Interviewer: The target is a bacterial histone deacetylase-like amidohydrolase.

Target sequence: MSDVGLLIDDRFLEHDTGRGHPERPERLVAIRDALHQAGCTALCRPVEATPIDAHLLTQIHTRDYLERVQHACAAGAPFIDVPDSAICPRSDEIARLAAGGVVNAALQVASGRLRRAFCAVRPPGHHAERESSMGFCLFNNIALAAQALRREFGLSRILILDWDVHHGNGTQHIFEADADVMFVSLHGHPDFLYPGSGYATETGVGAGLGYTLNVPFMPGADDAECLRALRTLVLPAVHRFAPQFVLISAGFDAHGDDPLGNLRLSDHAFDELSRAMIEVADASAGGRLVSVLEGGYDLAALGRCTVGHVKALLTT

Starting binder: DREERLEHLLAAFRWQLRFPVDRYRRRFSDSDRRDFRRHNGRKFRRALYYLFKRFRRLLDRLRRE

In silico complex, binder last:
Amino acid sequence: MSDVGLLIDDRFLEHDTGRGHPERPERLVAIRDALHQAGCTALCRPVEATPIDAHLLTQIHTRDYLERVQHACAAGAPFIDVPDSAICPRSDEIARLAAGGVVNAALQVASGRLRRAFCAVRPPGHHAERESSMGFCLFNNIALAAQALRREFGLSRILILDWDVHHGNGTQHIFEADADVMFVSLHGHPDFLYPGSGYATETGVGAGLGYTLNVPFMPGADDAECLRALRTLVLPAVHRFAPQFVLISAGFDAHGDDPLGNLRLSDHAFDELSRAMIEVADASAGGRLVSVLEGGYDLAALGRCTVGHVKALLTT
Amino acid sequence: DREERLEHLLAAFRWQLRFPVDRYRRRFSDSDRRDFRRHNGRKFRRALYYLFKRFRRLLDRLRRE
């Protein structure tokens, strides 16, 4: 059994998005089964999901928004804010467990109890704004992890690298004025893919100017184009930043088989992204790295790519 | 099964189609109407082209499986 944490919890399956919704419970079933079949689960230490601290949650999301989500779930509403953001009565509870588990993983890695961790959670987080839901997301899990690290460990150089095919608009906006958190996003070009933000000219604001790096790709971009941008644009900037902790918004919807993306990454590209981020963490963060599931909607590719990612965490 | 996977692919396509419609089929102001419409029309057609091309490829993959 290694020092690599794995957060996966069958309670996350109970976030019911309804018939036909692409952010379905079967995503986590596919991941759980693939990790078990590959022998990865037995090698990881379980991370427990507990409800997120309410005070921490208010440091990222507005109190009015949190009350809106809680009320909508209690009332049995089918969605919050936009029809895309499907909810069920338990969704607020489950989103708080997902966010709390992600924070638990980050704090255990920061304390040295774990070396690295992967969090297979639902609902995803990187589209959630301070005051609203977007893109199937309720609470911004990765942003809550970054905030917990800053508060509990005094970290002042945190990298969030988002390789989900969709621009991490929520995470960017939460940290865009902040020099302590560098946000890097690799995504489909805003002219052609939801949410329609993340132009290369978006580089941060105020004190955060220069700490946002957006790398958009034209439809059909593959491993060569992605890995070239990683090598020539991302890695130099990230090494100059010298992060004390690496957080990954780990979506797998840039895969060529994914029905909600528009890129053509192979399994290999995700293996290389994993290795590159582990090397960044080793260079300046004492090896500290947590990855958190975002998108990924082709179940077979999702299973294979998460196995490849967790194997990289275990063996590198 | 294959029928269920087709239903999910069709649902995903409908989700994807909302984006170019929402972004490029909006009303425009009088001051930039001609230029705005020309630019958005080209981008709309390109977005649809890429979307249908991808959908066809994924549908063909499903039919071979």

All structures and binding outcomes here come from computation, not measurement.

The first variant changes binder alanine 12 to isoleucine and phenylalanine 19 to valine. What happens?

Designer: Both sit in the first helix, Ala12 against target Pro259 and Leu260, and Phe19 against the target's Asp191 to Gly196 loop. The pair is predicted to be very damaging, and no reliable binding position emerges. Crowding at 12 or lost aromatic surface at 19 could be responsible.

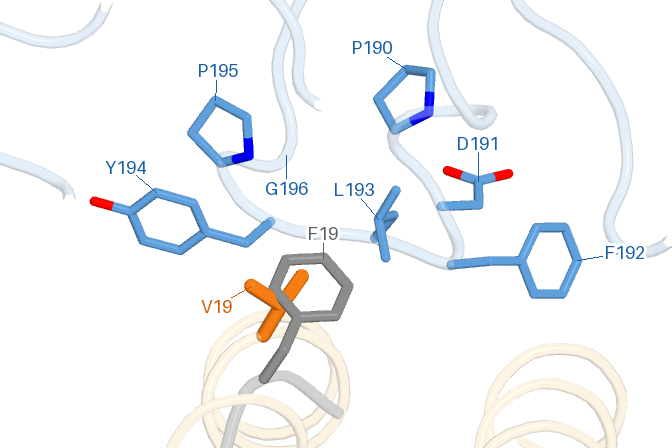
Phenylalanine 19 to valine near target Phe192 and Tyr194, with the old side chain gray, the new one orange and target residues blue. These views use one predicted model apiece and draw its polar contacts as dashes; the text counts only contacts that most of the models share.

Interviewer: What about phenylalanine 19 to arginine with leucine 58 to methionine?

Designer: Phe19 lies on that loop, while Leu58, in the second helix, meets target Asp257 and Pro259. By the model, binding is far less likely. The complex is uncertain, but charged arginine may replace a hydrophobic ring poorly.

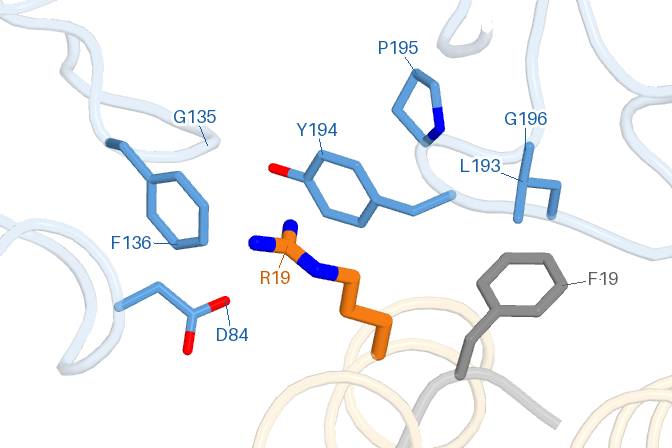
Phenylalanine 19 to arginine, with target Asp84, Phe136 and Tyr194.

Interviewer: And histidine 8 to phenylalanine with tyrosine 24 to tryptophan?

Designer: His8 hydrogen-bonds to target Arg24, and binder Tyr24 to the backbone of target Asp191. The changes are predicted to be very harmful. Phe8 rests against target Pro22, Arg24, Pro259 and Tyr297, but Trp24 finds no lasting partner. The added packing may not repay the lost hydrogen bonds.

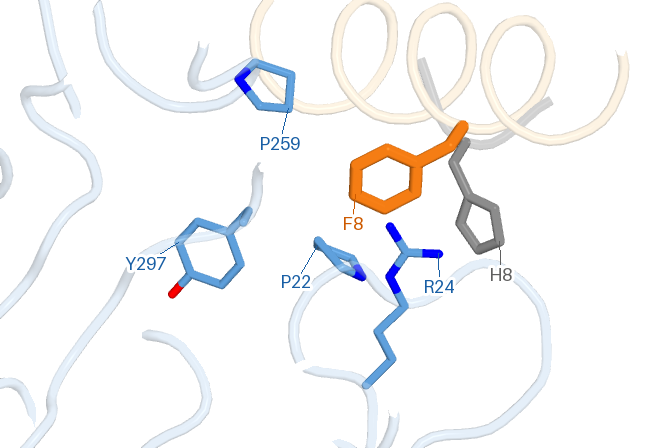
Histidine 8 to phenylalanine among target Pro22, Arg24, Pro259 and Tyr297.

Interviewer: How do glutamine 16 to arginine, arginine 46 to tyrosine and tyrosine 50 to phenylalanine fare?

Designer: Gln16 hydrogen-bonds to the target backbone at Leu260 and Gly261. Binder Arg46 and Tyr50 touch target Phe192, with Tyr50 also reaching Pro219. This variant is much less likely to bind, by the model. It has no dependable placement, so contacts cannot explain why.

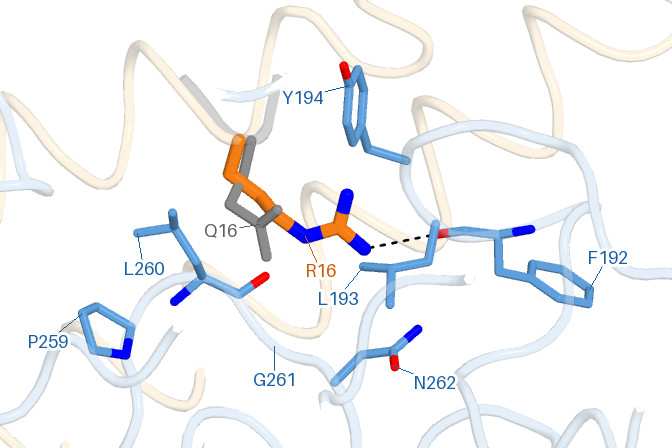
Glutamine 16 to arginine beside target Leu260 and Gly261.

Interviewer: Take histidine 8 to glutamine, glutamine 16 to asparagine and tyrosine 50 to alanine.

Designer: The originals touch target Arg24, Leu260 and Phe192, respectively. Replacing them is predicted to be severely damaging. Gln8 loses the hydrogen bond, Asn16 bonds to target Pro259's backbone instead, and Ala50 reaches only target Pro219. Binder Phe19 and Tyr24 also lose target Asp191, suggesting a looser hold on that loop.

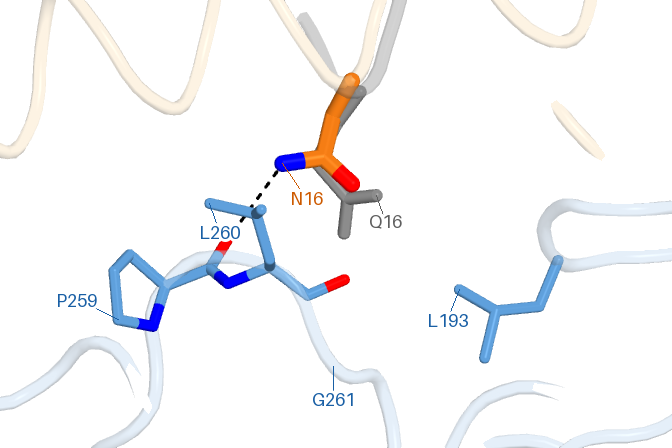
Glutamine 16 to asparagine near target Pro259, Leu260 and Gly261.

Interviewer: What of leucine 9 to methionine and arginine 57 to leucine?

Designer: Leu9 grazes target Pro259. Arg57 bonds to target Gly256's backbone and lies against the target's similarly charged Arg264. The pair is predicted to be tolerated, without gain, so the baseline stays. Met9 has no stable contact, Leu57 just brushes Arg264, and binder Arg61 loses its salt bridge to target Asp298. Reduced repulsion may offset the lost bonds.

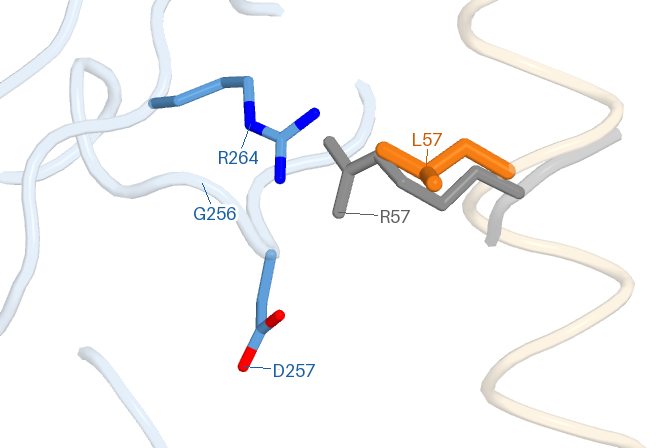
Arginine 57 to leucine, with target Gly256, Asp257 and Arg264.

Interviewer: And alanine 47 to isoleucine with arginine 54 to tyrosine?

Designer: Ala47 lightly contacts target Phe192, while Arg54 hydrogen-bonds to the target backbone at His255, Gly256, Asp258, Gly261 and Leu263. The model makes binding far less likely and settles on no clear complex. Tyrosine probably cannot reproduce arginine's spread of hydrogen-bond donors, though Ile47 may contribute.

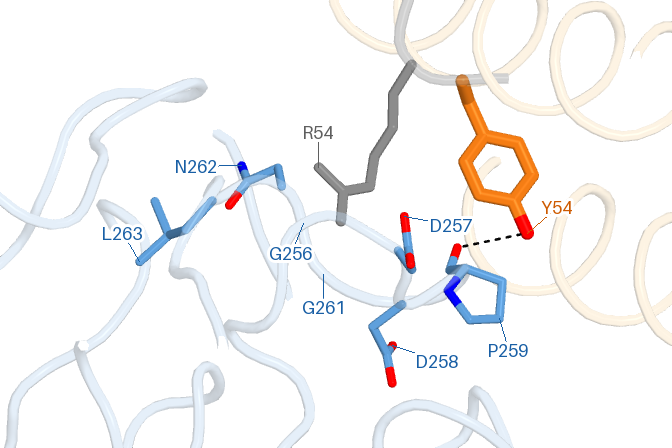
Arginine 54 to tyrosine beside target Gly256, Asp258 and Gly261.

Interviewer: How about alanine 11 to glutamate, phenylalanine 19 to histidine and arginine 54 to aspartate?

Designer: Ala11 skims target Gly20, and binder Phe19 and Arg54 engage their respective target loops. The combination is predicted to be highly harmful, leaving no trustworthy arrangement. Aspartate may repel backbone oxygens, and histidine offers less hydrophobic surface.

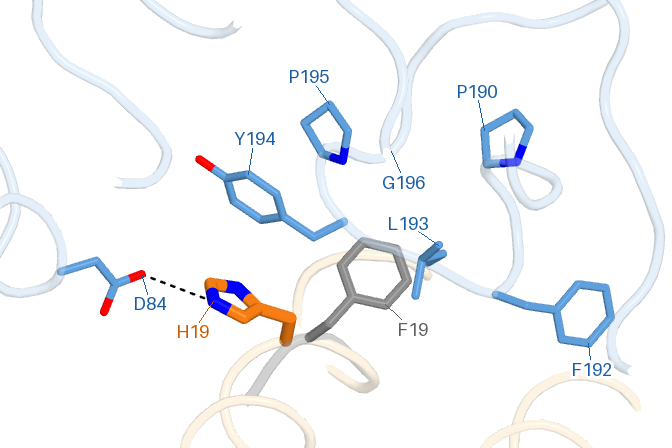
Phenylalanine 19 to histidine near target Phe192, Leu193 and Tyr194.

Interviewer: What follows from alanine 12 to tyrosine and tryptophan 15 to leucine?

Designer: Ala12 sits against target Pro259 and Leu260, and Trp15 against target His21, Pro22, Asp84 and Phe136. Binding becomes much less likely, by the model, with no convincing fit. Tyrosine may be too bulky, or leucine too small.

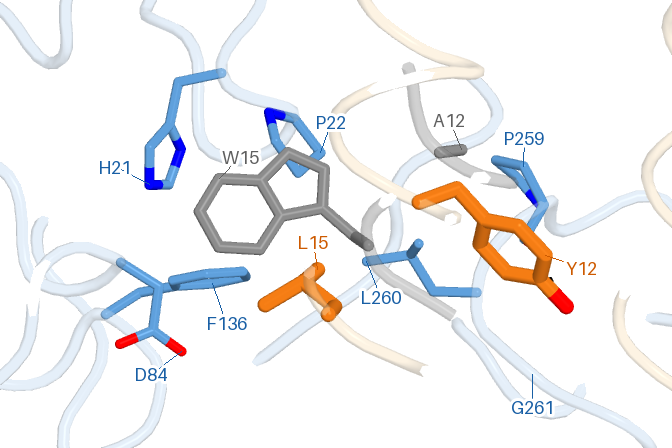
Tryptophan 15 to leucine and alanine 12 to tyrosine, with target His21, Phe136 and Pro259.

Interviewer: Consider arginine 23 to leucine, aspartate 30 to arginine and tyrosine 50 to proline.

Designer: Arg23 forms a salt bridge with target Asp191 and hydrogen bonds with Gly196 and Tyr199. Binder Asp30 has no regular partner, and Tyr50 covers target Phe192 and Pro219. These changes are predicted to be very damaging. Leu23 only grazes Asp191, Arg30 stays free, Pro50 keeps just Pro219, and binder Phe19 and Tyr24 lose Asp191. Proline may also distort the second helix.

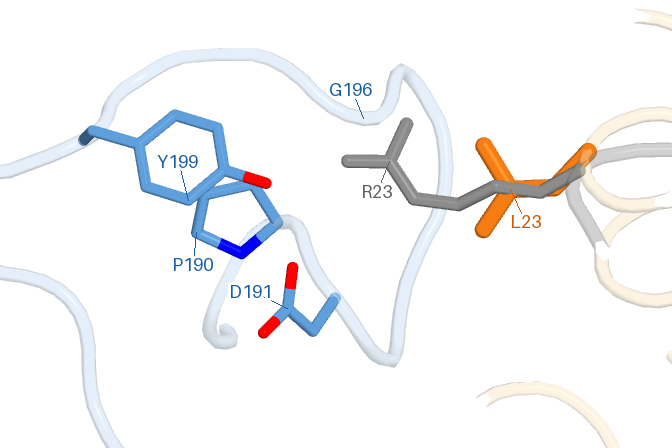
Arginine 23 to leucine near target Asp191, Gly196 and Tyr199.

Interviewer: And leucine 9 to methionine, alanine 47 to glutamate and arginine 54 to tyrosine?

Designer: Leu9 and Ala47 brush target Pro259 and Phe192, respectively, while binder Arg54 makes its backbone bonds. The set is predicted to be strongly harmful. The binder's placement is unresolved, and losing Arg54 is again a plausible but unisolated cause.

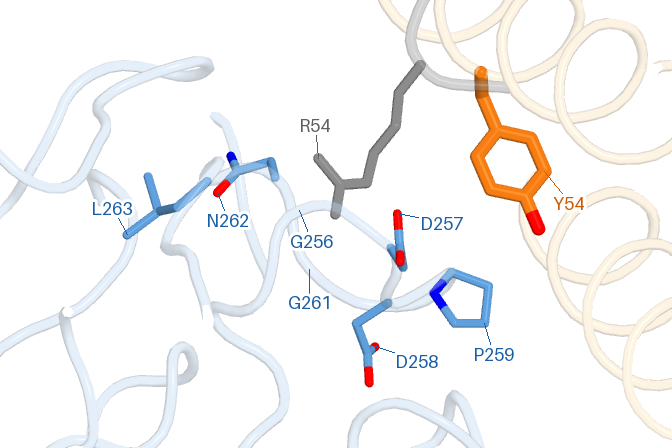
Arginine 54 to tyrosine, laid onto the baseline's pose, near target Gly256, Asp258 and Gly261.

Interviewer: What about glutamine 16 to asparagine and tyrosine 50 to alanine alone?

Designer: Gln16 bonds to target Leu260 and Gly261, and Tyr50 meets target Phe192 and Pro219. By the model, this pair is far less likely to bind, even with His8 retained. Asn16 bonds to the target backbone at Pro259 and Leu260, Ala50 loses Phe192, and binder Tyr24 no longer rests against target Asp191. Either shortened side chain could be responsible.

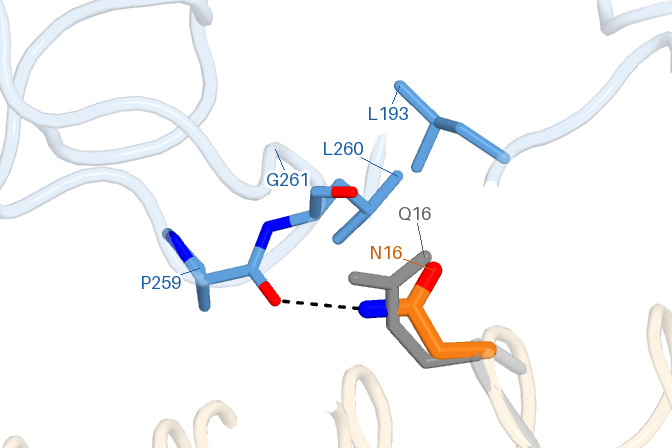
Glutamine 16 to asparagine, with target Leu193, Pro259 and Leu260.

Interviewer: How do proline 20 to leucine and arginine 64 to alanine fare?

Designer: Neither original consistently touches the target. The pair is predicted to be advantageous and becomes the baseline. Leu20 lies against target Phe192, while Ala64 stays free. Binder Phe19 trades target Asp191 and Phe192 for Pro195, and binder Ala47 settles against Phe192. Arg23 gains a bond to target Pro190, while Gln16 loses one to target Leu260. Leucine plausibly adds hydrophobic contact and steadies the helix, though its effect is not isolated.

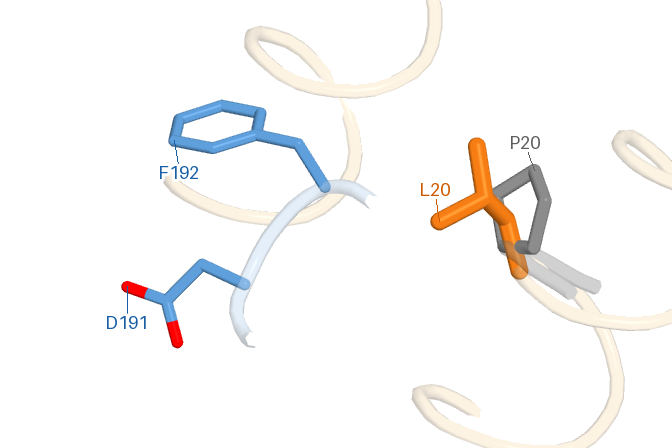
Proline 20 to leucine beside target Asp191 and Phe192.

Interviewer: On that baseline, what about arginine 23 to glutamine, serine 29 to alanine and arginine 57 to asparagine?

Designer: Arg23 engages target Pro190, Asp191, Gly196 and Tyr199. Binder Ser29 has no lasting contact, and Arg57 meets target Gly256 and Arg264. Together the changes are predicted to be helpful, and all are kept. Gln23 retains only the Pro190 backbone bond, while Ala29 and Asn57 lack stable partners. Binder Arg54 exchanges a backbone bond to target Pro259 for bonds to His255, Gly256 and Leu263. Less repulsion might help, but the Leu57 variant brings no gain, so the explanation is incomplete.

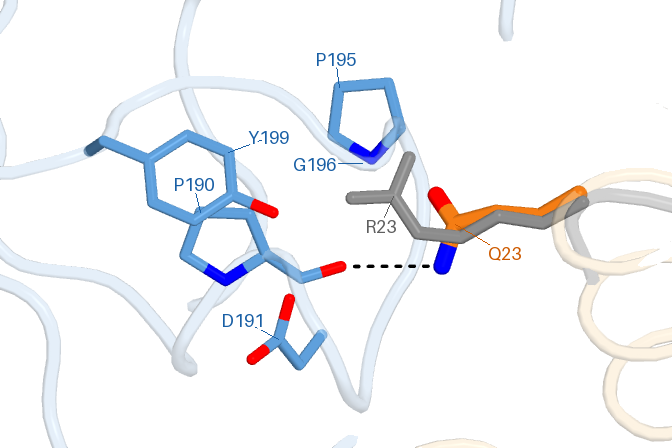
Arginine 23 to glutamine near target Pro190, Asp191 and Tyr199.

Interviewer: Which design is best overall?

Designer: The one carrying Leu20, Gln23, Ala29, Asn57 and Ala64, which the model finds more likely to bind than the start.

Its sequence: DREERLEHLLAAFRWQLRFLVDQYRRRFADSDRRDFRRHNGRKFRRALYYLFKRFRNLLDRLRAE

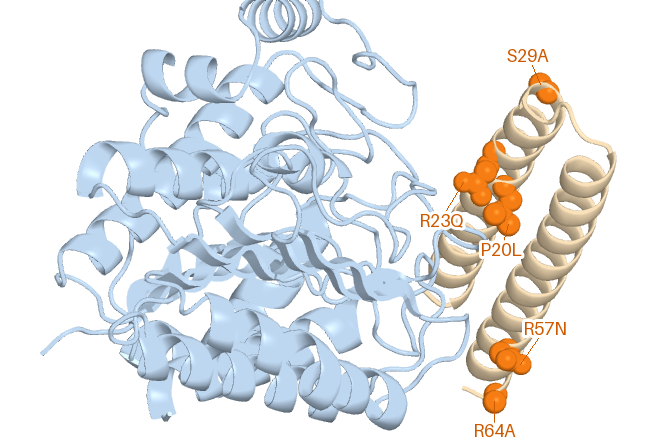
The whole final complex, with the target pale blue, the binder pale orange and changed side chains as orange spheres.

Interviewer: What does this target want from a binder?

Designer: The predictions favor arginine at 54 and glutamine at 16 to hydrogen-bond with the target backbone around Leu260, with a small residue at 12 alongside. They favor aromatic Trp15 against target Phe136 and Phe19 against target Tyr194, plus hydrophobic cover for target Phe192 from binder Leu20 and Tyr50. Binder His8, Gln23 and Tyr24 supply further hydrogen bonds, while positions 23 and 57 need no positive charge.

Since the changes come in groups, individual preferences remain inferences. Still, the predictions argue against replacing Arg54, shrinking the interface aromatics, enlarging Ala12 or trading hydrogen bonds for bulk.